# Mutating a minibinder against a HicB family antitoxin

The target was a type II toxin-antitoxin system HicB family antitoxin from Desulfovibrionaceae.

Target sequence: MKFPVVICKSENTDYGAWLPDFPGCYPLSATLDGLLTEVQSAVEEWMEGQEPDKFPVPSSLDDVLKNEDAKGQTILLVDIDTSFLDTTTQRINITMPRYALNLIDKAAKKHGLTRSGFLVEAAKAYA

Starting binder sequence: SPADKIIFLRELKKAFKEIGFSNKEAIDFVIELLKAKDIEDFKKRAEKILDEYIKDYPELIKELRELLKKV

Computed backbone of the complex, before any changes:
């Protein structure tokens, strides 16, 4: 999905950006190429602890061009990979210390969850 | 500058998360601050937020005030 990104740079700062559709999302990098990579990471971070259905719909470029705060700034349309919002099941292989696996399995059983179900709930709670 | 404003807002959000606010709560502080009418109002609101919520974290509030001066 393509989202508008407003680029801000002064002589003595890194490349910064703000995303009109993601209030509070502020990627920052020493280089423009690094900034474009940071856009993806910043959006993923902005979504932490939020349900996938809260993901914004892109503003039109026309609406962003009318925004007073975007005037005189460079605006790019950046493709954001939404695969991190995918709720389909994925099979993975992991390794961990034996004592940690025992703790996970005890906690999963206590909560009436499978090992994988507990790991998902724990990740949500800790985010 | 606009870049300095972005840097301040980025660090303010990080500071709220460091002192125990959720990601959503930290974002909400930023959204509220963005309602300022102009830069003078923005700085007034920012100082109020710092005094109300960050006052007990002397190193953190010092860093945020240094950034706010550049805005």
């Amino acid at each position: 999905m393509k989202f508008p990104v407003v680029i801000c740079k002064s002589e003595n700062t890194d490349y910064g950006a703000w995303l009109p559709d993601f209030p509070g999302c502020y990627p920052l990098s020493a280089t423009l190429d690094g900034l474009l990579t940071e856009v993806q990471s910043a959006v993923e971070e902005w979504m932490e602890g939020q349900e996938p259905d809260k993901f914004p719909v892109p503003s039109s470029l026309d609406d962003v061009l009318k925004n007073e705060d975007a005037k005189g700034q460079t605006i790019l349309l950046v493709d954001i990979d939404t695969s991190f919002l995918d709720t389909t099941t994925q099979r993975i292989n992991i390794t961990m210390p034996r004592y940690a696996l025992n703790l996970i399995d005890k906690a999963a059983k206590k909560h009436g969850l499978t090992r994988s179900g507990f790991l998902v709930e724990a990740a949500k709670a800790y985010a | 500058s606009p870049a300095d404003k972005i840097i301040f807002l980025r660090e303010l959000k990080k500071a709220f998360k460091e002192i125990g606010f959720s990601n959503k709560e930290a974002i909400d502080f930023v959204i509220e601050l963005l309602k300022a009418k102009d830069i003078e109002d923005f700085k007034k609101r920012a100082e109020k937020i710092l005094d109300e919520y960050i006052k007990d974290y002397p190193e953190l509030i010092k860093e945020l005030r240094e950034l706010l001066k550049k805005v």

All structures and changes in binding described here were predicted by computation, not measured.

## Step 1: R10F

Binder residue R10, in helix 1, lay against target Y26 and L28 and hydrogen-bonded to the Y26 backbone. Mutating it to phenylalanine greatly reduced predicted binding, so the starting design remained the running best.

F10 touched both residues, but its ring could not supply the hydrogen bond. Binder N23 also lost its bonds to the backbone of target W46 and E48. Arginine probably suited this site by combining a long packing surface with a polar tip.

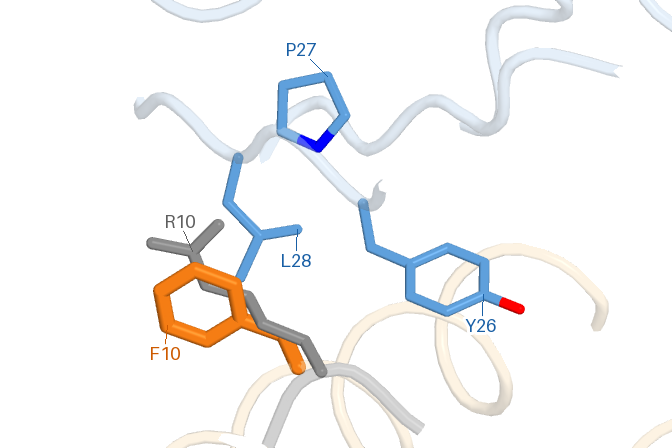
R10F beside target Y26, P27 and L28, with the old side chain gray, the new one orange and target residues blue. The close-ups each come from a single predicted structure, whose polar contacts are dashed; the text counts only contacts that most of the models share.

## Step 2: A3P and R10F

R10F was paired with a proline at helix 1 position 3, where alanine had touched target C8, K9 and T13. The variant was a far poorer predicted binder and was discarded.

It could not be placed reliably on the target. Since R10F alone had done serious harm, the proline's contribution remained unknown.

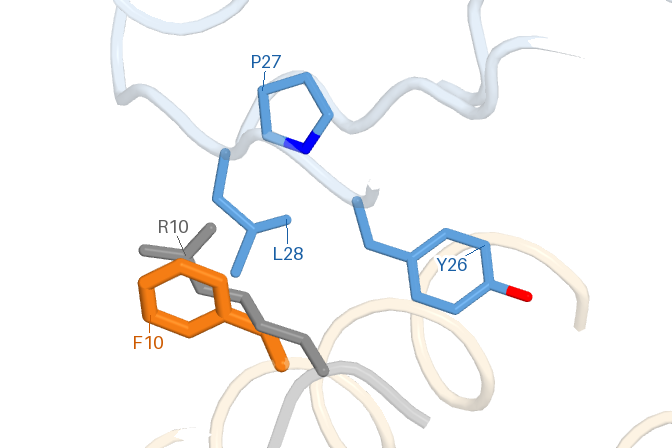
The R10F site with target Y26, P27 and L28.

## Step 3: A3I and K35E

Binder A3, next to target C8, K9 and T13, became isoleucine, while K35, a helix 2 residue without lasting target contact, became glutamate. Predicted binding improved, and this design became the running best.

I3 met target C8, T13 and G16, although binder I7 lost touch with T13. E35 stayed off the interface. The larger hydrophobic side chain plausibly filled the space at position 3 better, but neither mutation was tested alone.

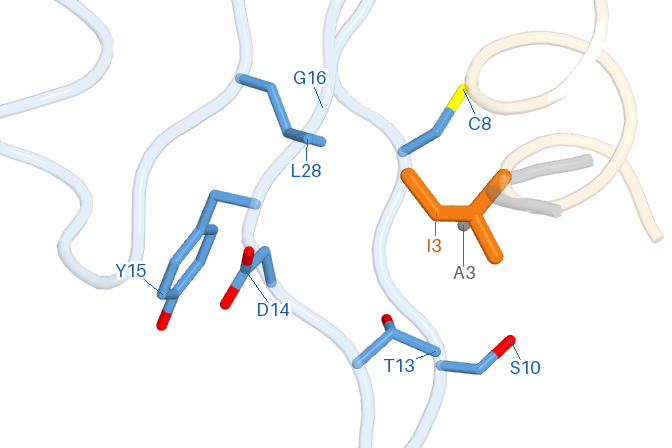
A3I among target residues including C8, T13 and G16.

## Step 4: K5R, R10T, N23Q and L34V

In helix 1, K5 had no regular partner, while R10 held target Y26 and L28. In helix 2, N23 hydrogen-bonded to the backbone of target E45, W46 and E48, and L34 grazed target P23 and Y26. Together, the mutations were predicted to destabilize the complex severely, and none was kept.

T10 retained the backbone bond to Y26 but no longer packed against that residue. Q23 rested on E45 without the backbone bonds, perhaps because its amide extended too far. R5 brushed target D69, V34 met Y26, and binder K13 lost a salt bridge to E45. The blame could not be apportioned.

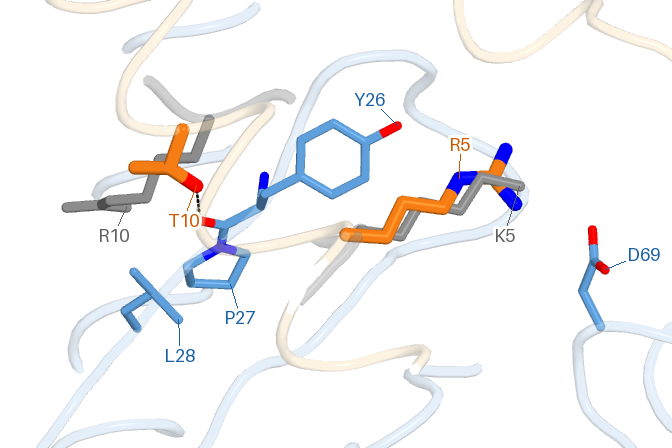
R10T and K5R with target Y26, P27, L28 and D69.

## Step 5: K5Y and K13R

Both lysines lay in helix 1: K5 was unengaged, whereas K13 bonded to the backbone of target G24 and paired with target E45. Predicted binding was essentially unchanged, and the running best stood.

Y5 found no partner. R13 preserved the G24 bond but not the salt bridge, and binder I3 slipped off target C8. The salt bridge therefore seemed dispensable.

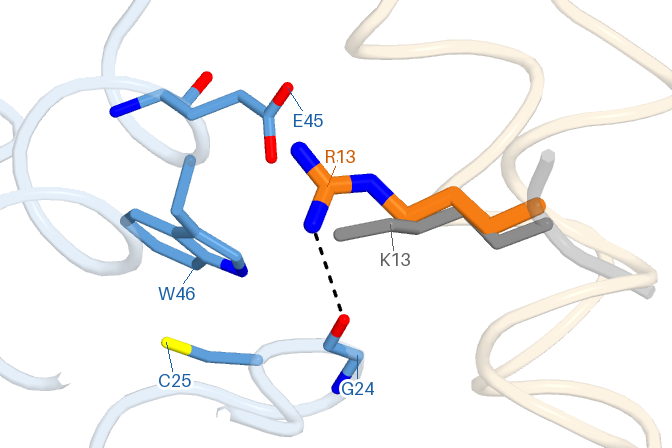
K13R near target G24, C25, E45 and W46.

## Step 6: R10F, N23M, V30E and L34M

This step replaced the binder's backbone-bonding R10 and N23, along with V30 in helix 2, which contacted target G24 and Y26, and L34, which skimmed target P23 and Y26. The result was expected to be a much weaker binder and was dropped.

F10 touched only target L28 and M23 only target E45, both without hydrogen bonds. E30 put a charge against Y26, which M34 hardly reached. Lost hydrogen bonds and a partly buried carboxylate were plausible costs, though R10F might have sufficed.

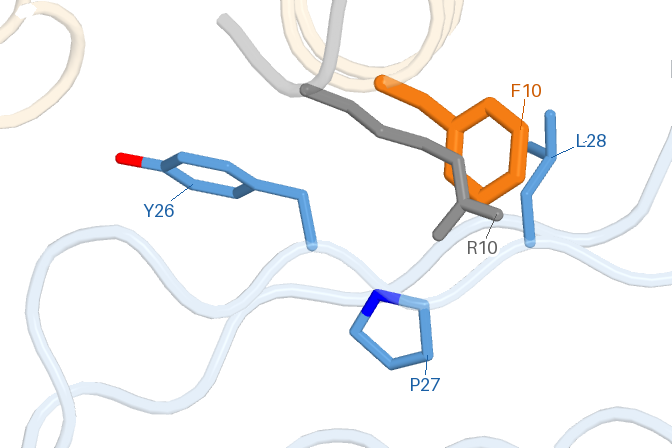
Target Y26, P27 and L28 around the R10F mutation.

## Step 7: I3W and I6N

Two helix 1 isoleucines were mutated: I3, which touched target C8, T13 and G16, and I6, which nestled against target C8, A17, W18 and Y26. Predicted binding was sharply reduced, so both isoleucines stayed.

W3 added contacts with target Y15 and L28, but N6 kept only W18 and Y26, and binder P2 lost C8. A polar amide probably fitted this hydrophobic patch poorly, although the bulky tryptophan might also have displaced the helix.

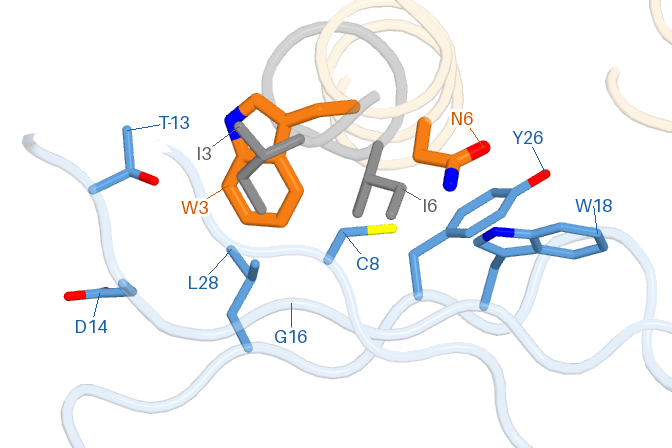
I3W and I6N with target residues including C8, W18, Y26 and L28.

## Step 8: I6V

Binder I6, still against target C8, A17, W18 and Y26, was shortened by one carbon to valine. This single mutation was predicted to stabilize the complex and entered the running best.

V6 gave up C8 but kept the others. Binder P2 gained target Q73 and binder L34 settled against target P23, while the K13 salt bridge to target E45 disappeared. A smaller, still hydrophobic side chain may have let the binder seat more snugly.

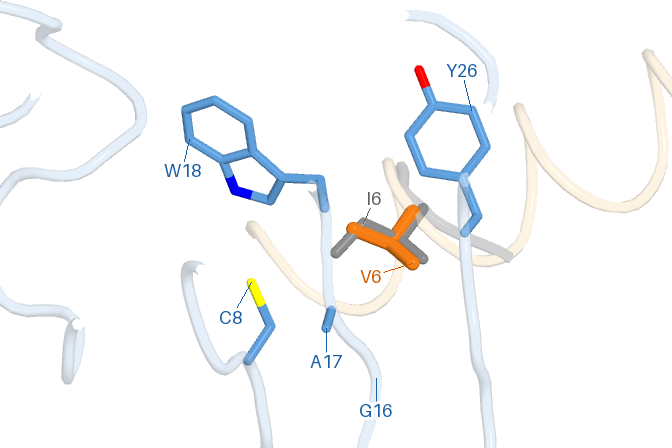
I6V beside target C8, G16, A17, W18 and Y26.

## Step 9: L12F, D38N, F42L and I61L

None of these binder residues consistently touched the target: L12 lay in helix 1, D38 in a loop, F42 in helix 3 and I61 in helix 4. The combination gave a better predicted binder, and all four mutations were carried forward.

The new residues also stayed clear of the target, so contacts did not explain the gain. An adjustment of the binder's own packing was one possibility.

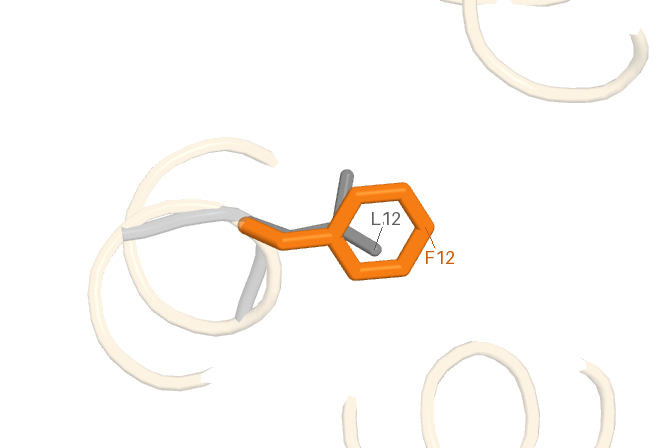
L12F, with no target residue near enough to be drawn.

## Step 10: P2R, L9V, R10K and S22P

In helix 1, P2 touched target C8 and Q73, L9 leaned on target Y26, and R10 gripped Y26 and L28. Binder loop residue S22 just reached target A127. The set was predicted to be very harmful and was rejected.

No dependable binding arrangement emerged. Changing both L9 and R10 may have undermined the fit around Y26 even though lysine kept the positive charge, but the new proline could also have contributed.

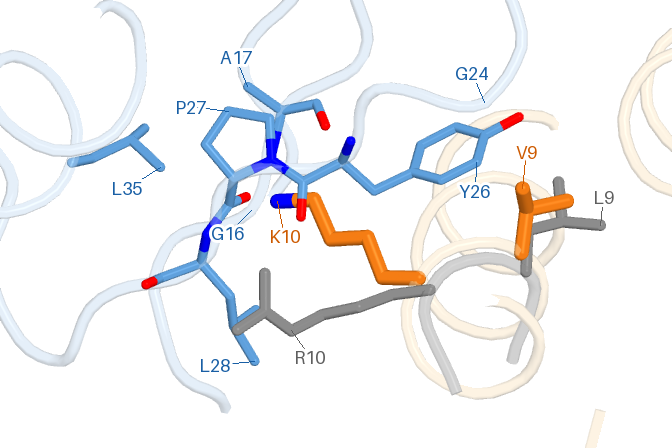
R10K and L9V, overlaid on the earlier design's pose, near target residues including G24, Y26 and L28.

## Step 11: K24M

Binder K24, in helix 2, made only glancing contact with target Q50. Methionine left predicted binding about the same and was not adopted.

M24 lay against target G49 and Q50. Binder V6 gained target G16, while binder I7 lost target L28. The added packing apparently counted for little or was offset.

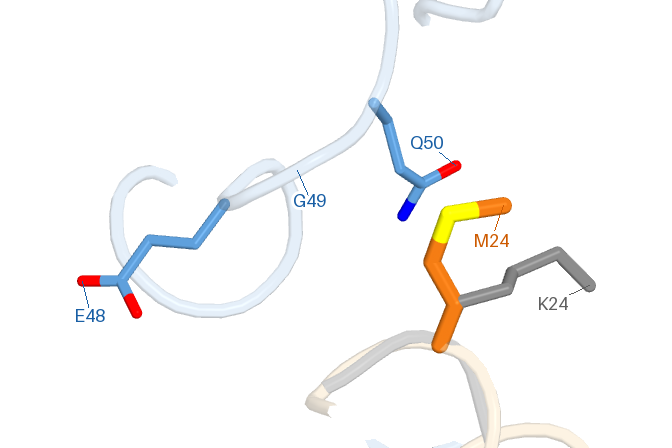
K24M next to target E48, G49 and Q50.

## Step 12: N23M

Binder N23, hydrogen-bonded to the backbone of target E45, W46 and E48, was now mutated alone. Methionine reduced predicted binding, and asparagine was retained.

M23 lost those bonds, instead touching E45 and forming a backbone-to-backbone bond with target A127. Neither this nor the return of binder K13's salt bridge compensated, suggesting that the short amide's hydrogen bonds mattered.

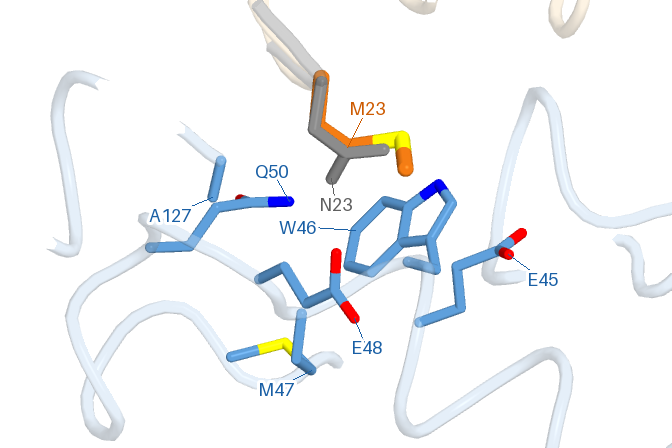
N23M with target residues including E45, W46, E48 and A127.

## Step 13: K5R, L9E, R10T and K17Y

All four positions lay in helix 1. K5 by now formed a salt bridge with target D69, L9 and R10 contacted target Y26, and K17 grazed target E45 and E48. The variant was expected to be a far weaker binder, leaving the running best in place.

Its position on the target was too uncertain to assign contacts. A charge at position 9 and a short side chain at position 10 may have disrupted packing around Y26.

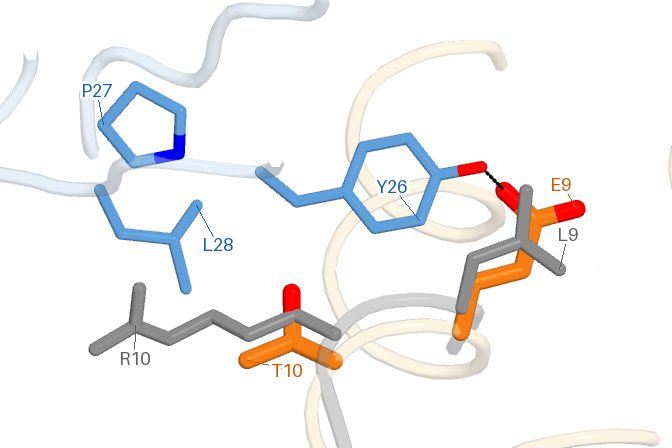
R10T and L9E with target Y26, P27 and L28.

## Step 14: P2R

Binder P2, at the start of helix 1, rested against target C8 and Q73. Arginine was predicted to be harmless but offered no clear gain, so proline stayed.

R2 hydrogen-bonded to the backbone of target E68 and K71 and touched target D69 and Q73. These bonds may only have repaid the lost C8 contact and the cost of ordering a flexible side chain. P2R alone was thus unlikely to explain step 10.

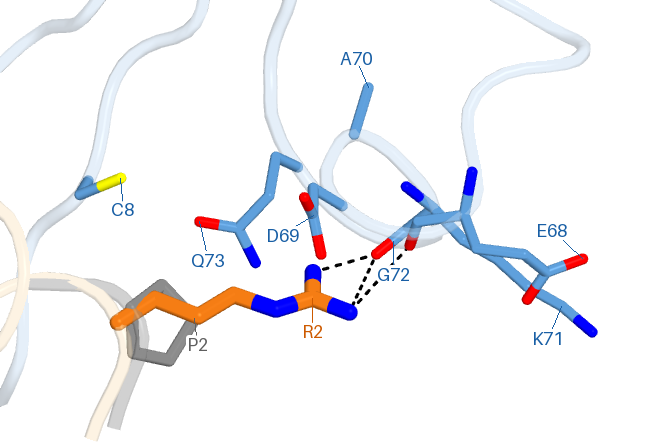
P2R near target residues including C8, E68, D69, K71 and Q73.

## Step 15: K13V, A15S, N23T and E35G

Binder K13 bonded to the backbone of target G24, and N23 to that of target E45, W46 and E48. A15 in helix 1 and E35 in helix 2 lay outside the interface. This variant was a poorer predicted binder and was set aside.

V13 still touched G24 but lacked the hydrogen bond. T23 contacted W46 and bonded to E48 without reproducing asparagine's network, while S15 and G35 remained unengaged. Lost backbone bonds were the likeliest cause, though no mutation was isolated.

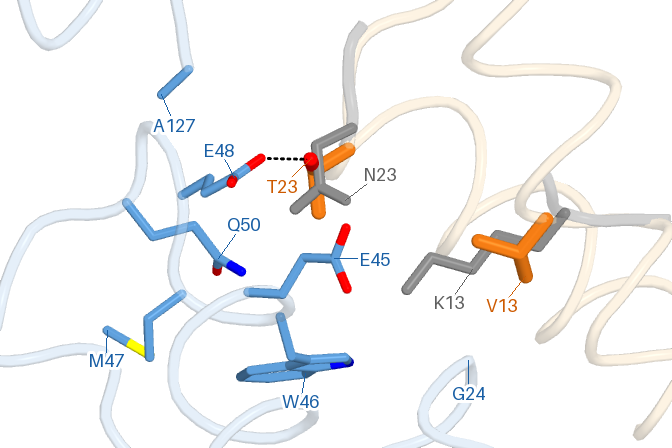
N23T and K13V with target residues including G24, E45, W46 and E48.

## Step 16: K17R

Binder K17, in helix 1, lightly touched target E45 and E48. With arginine, predicted binding was effectively unchanged, and the running best was kept.

R17 only brushed target A127, consistent with a peripheral position that accepted either positive side chain.

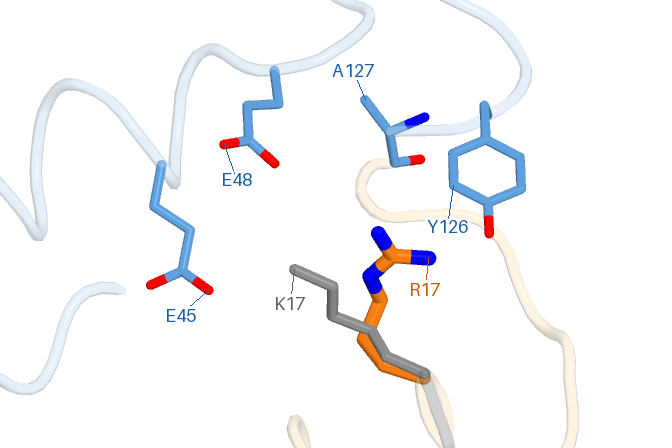
K17R near target E45, E48, Y126 and A127.

## The final design and what the target favored

The overall best came from step 9 and carried A3I, I6V, L12F, K35E, D38N, F42L and I61L. It was a far better predicted binder than the starting design, with a confidently modelled interface.

Final binder sequence: SPIDKVIFLREFKKAFKEIGFSNKEAIDFVIELLEAKNIEDLKKRAEKILDEYIKDYPELLKELRELLKKV

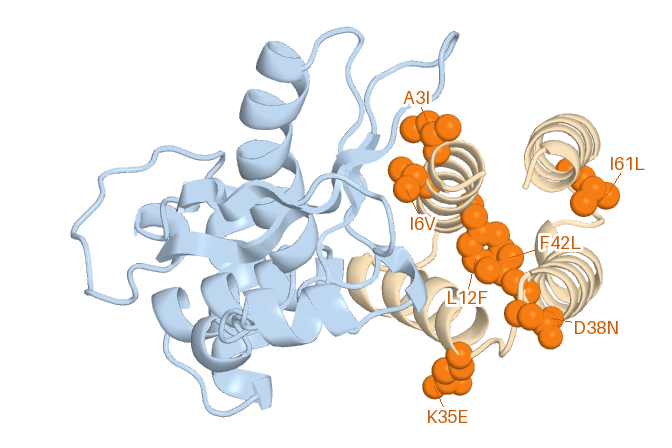
The final complex, with the target pale blue, the binder pale orange and side chains that differ from the start as orange spheres.

The predictions favored polar side chains that reached the target's backbone: arginine at binder position 10 for target Y26, and asparagine at 23 for target E45, W46 and E48. Lysine or arginine at 13 served target G24, although that bond's importance was less certain.

They also favored moderately sized hydrophobic residues: binder I3 by target C8 and T13, and valine over isoleucine at position 6 against target A17, W18 and Y26. Binder L9 and V30 flanked Y26, while I7 covered target L28, I27 target W46, and I31 and L34 target P23, though none of these was tested alone.

The predictions argued against phenylalanine at 10 and methionine at 23. From combined mutations only, they also discouraged other replacements there and polar or charged residues at 6, 9 and 30. Extra contacts at peripheral positions 2 and 24 brought no clear predicted benefit.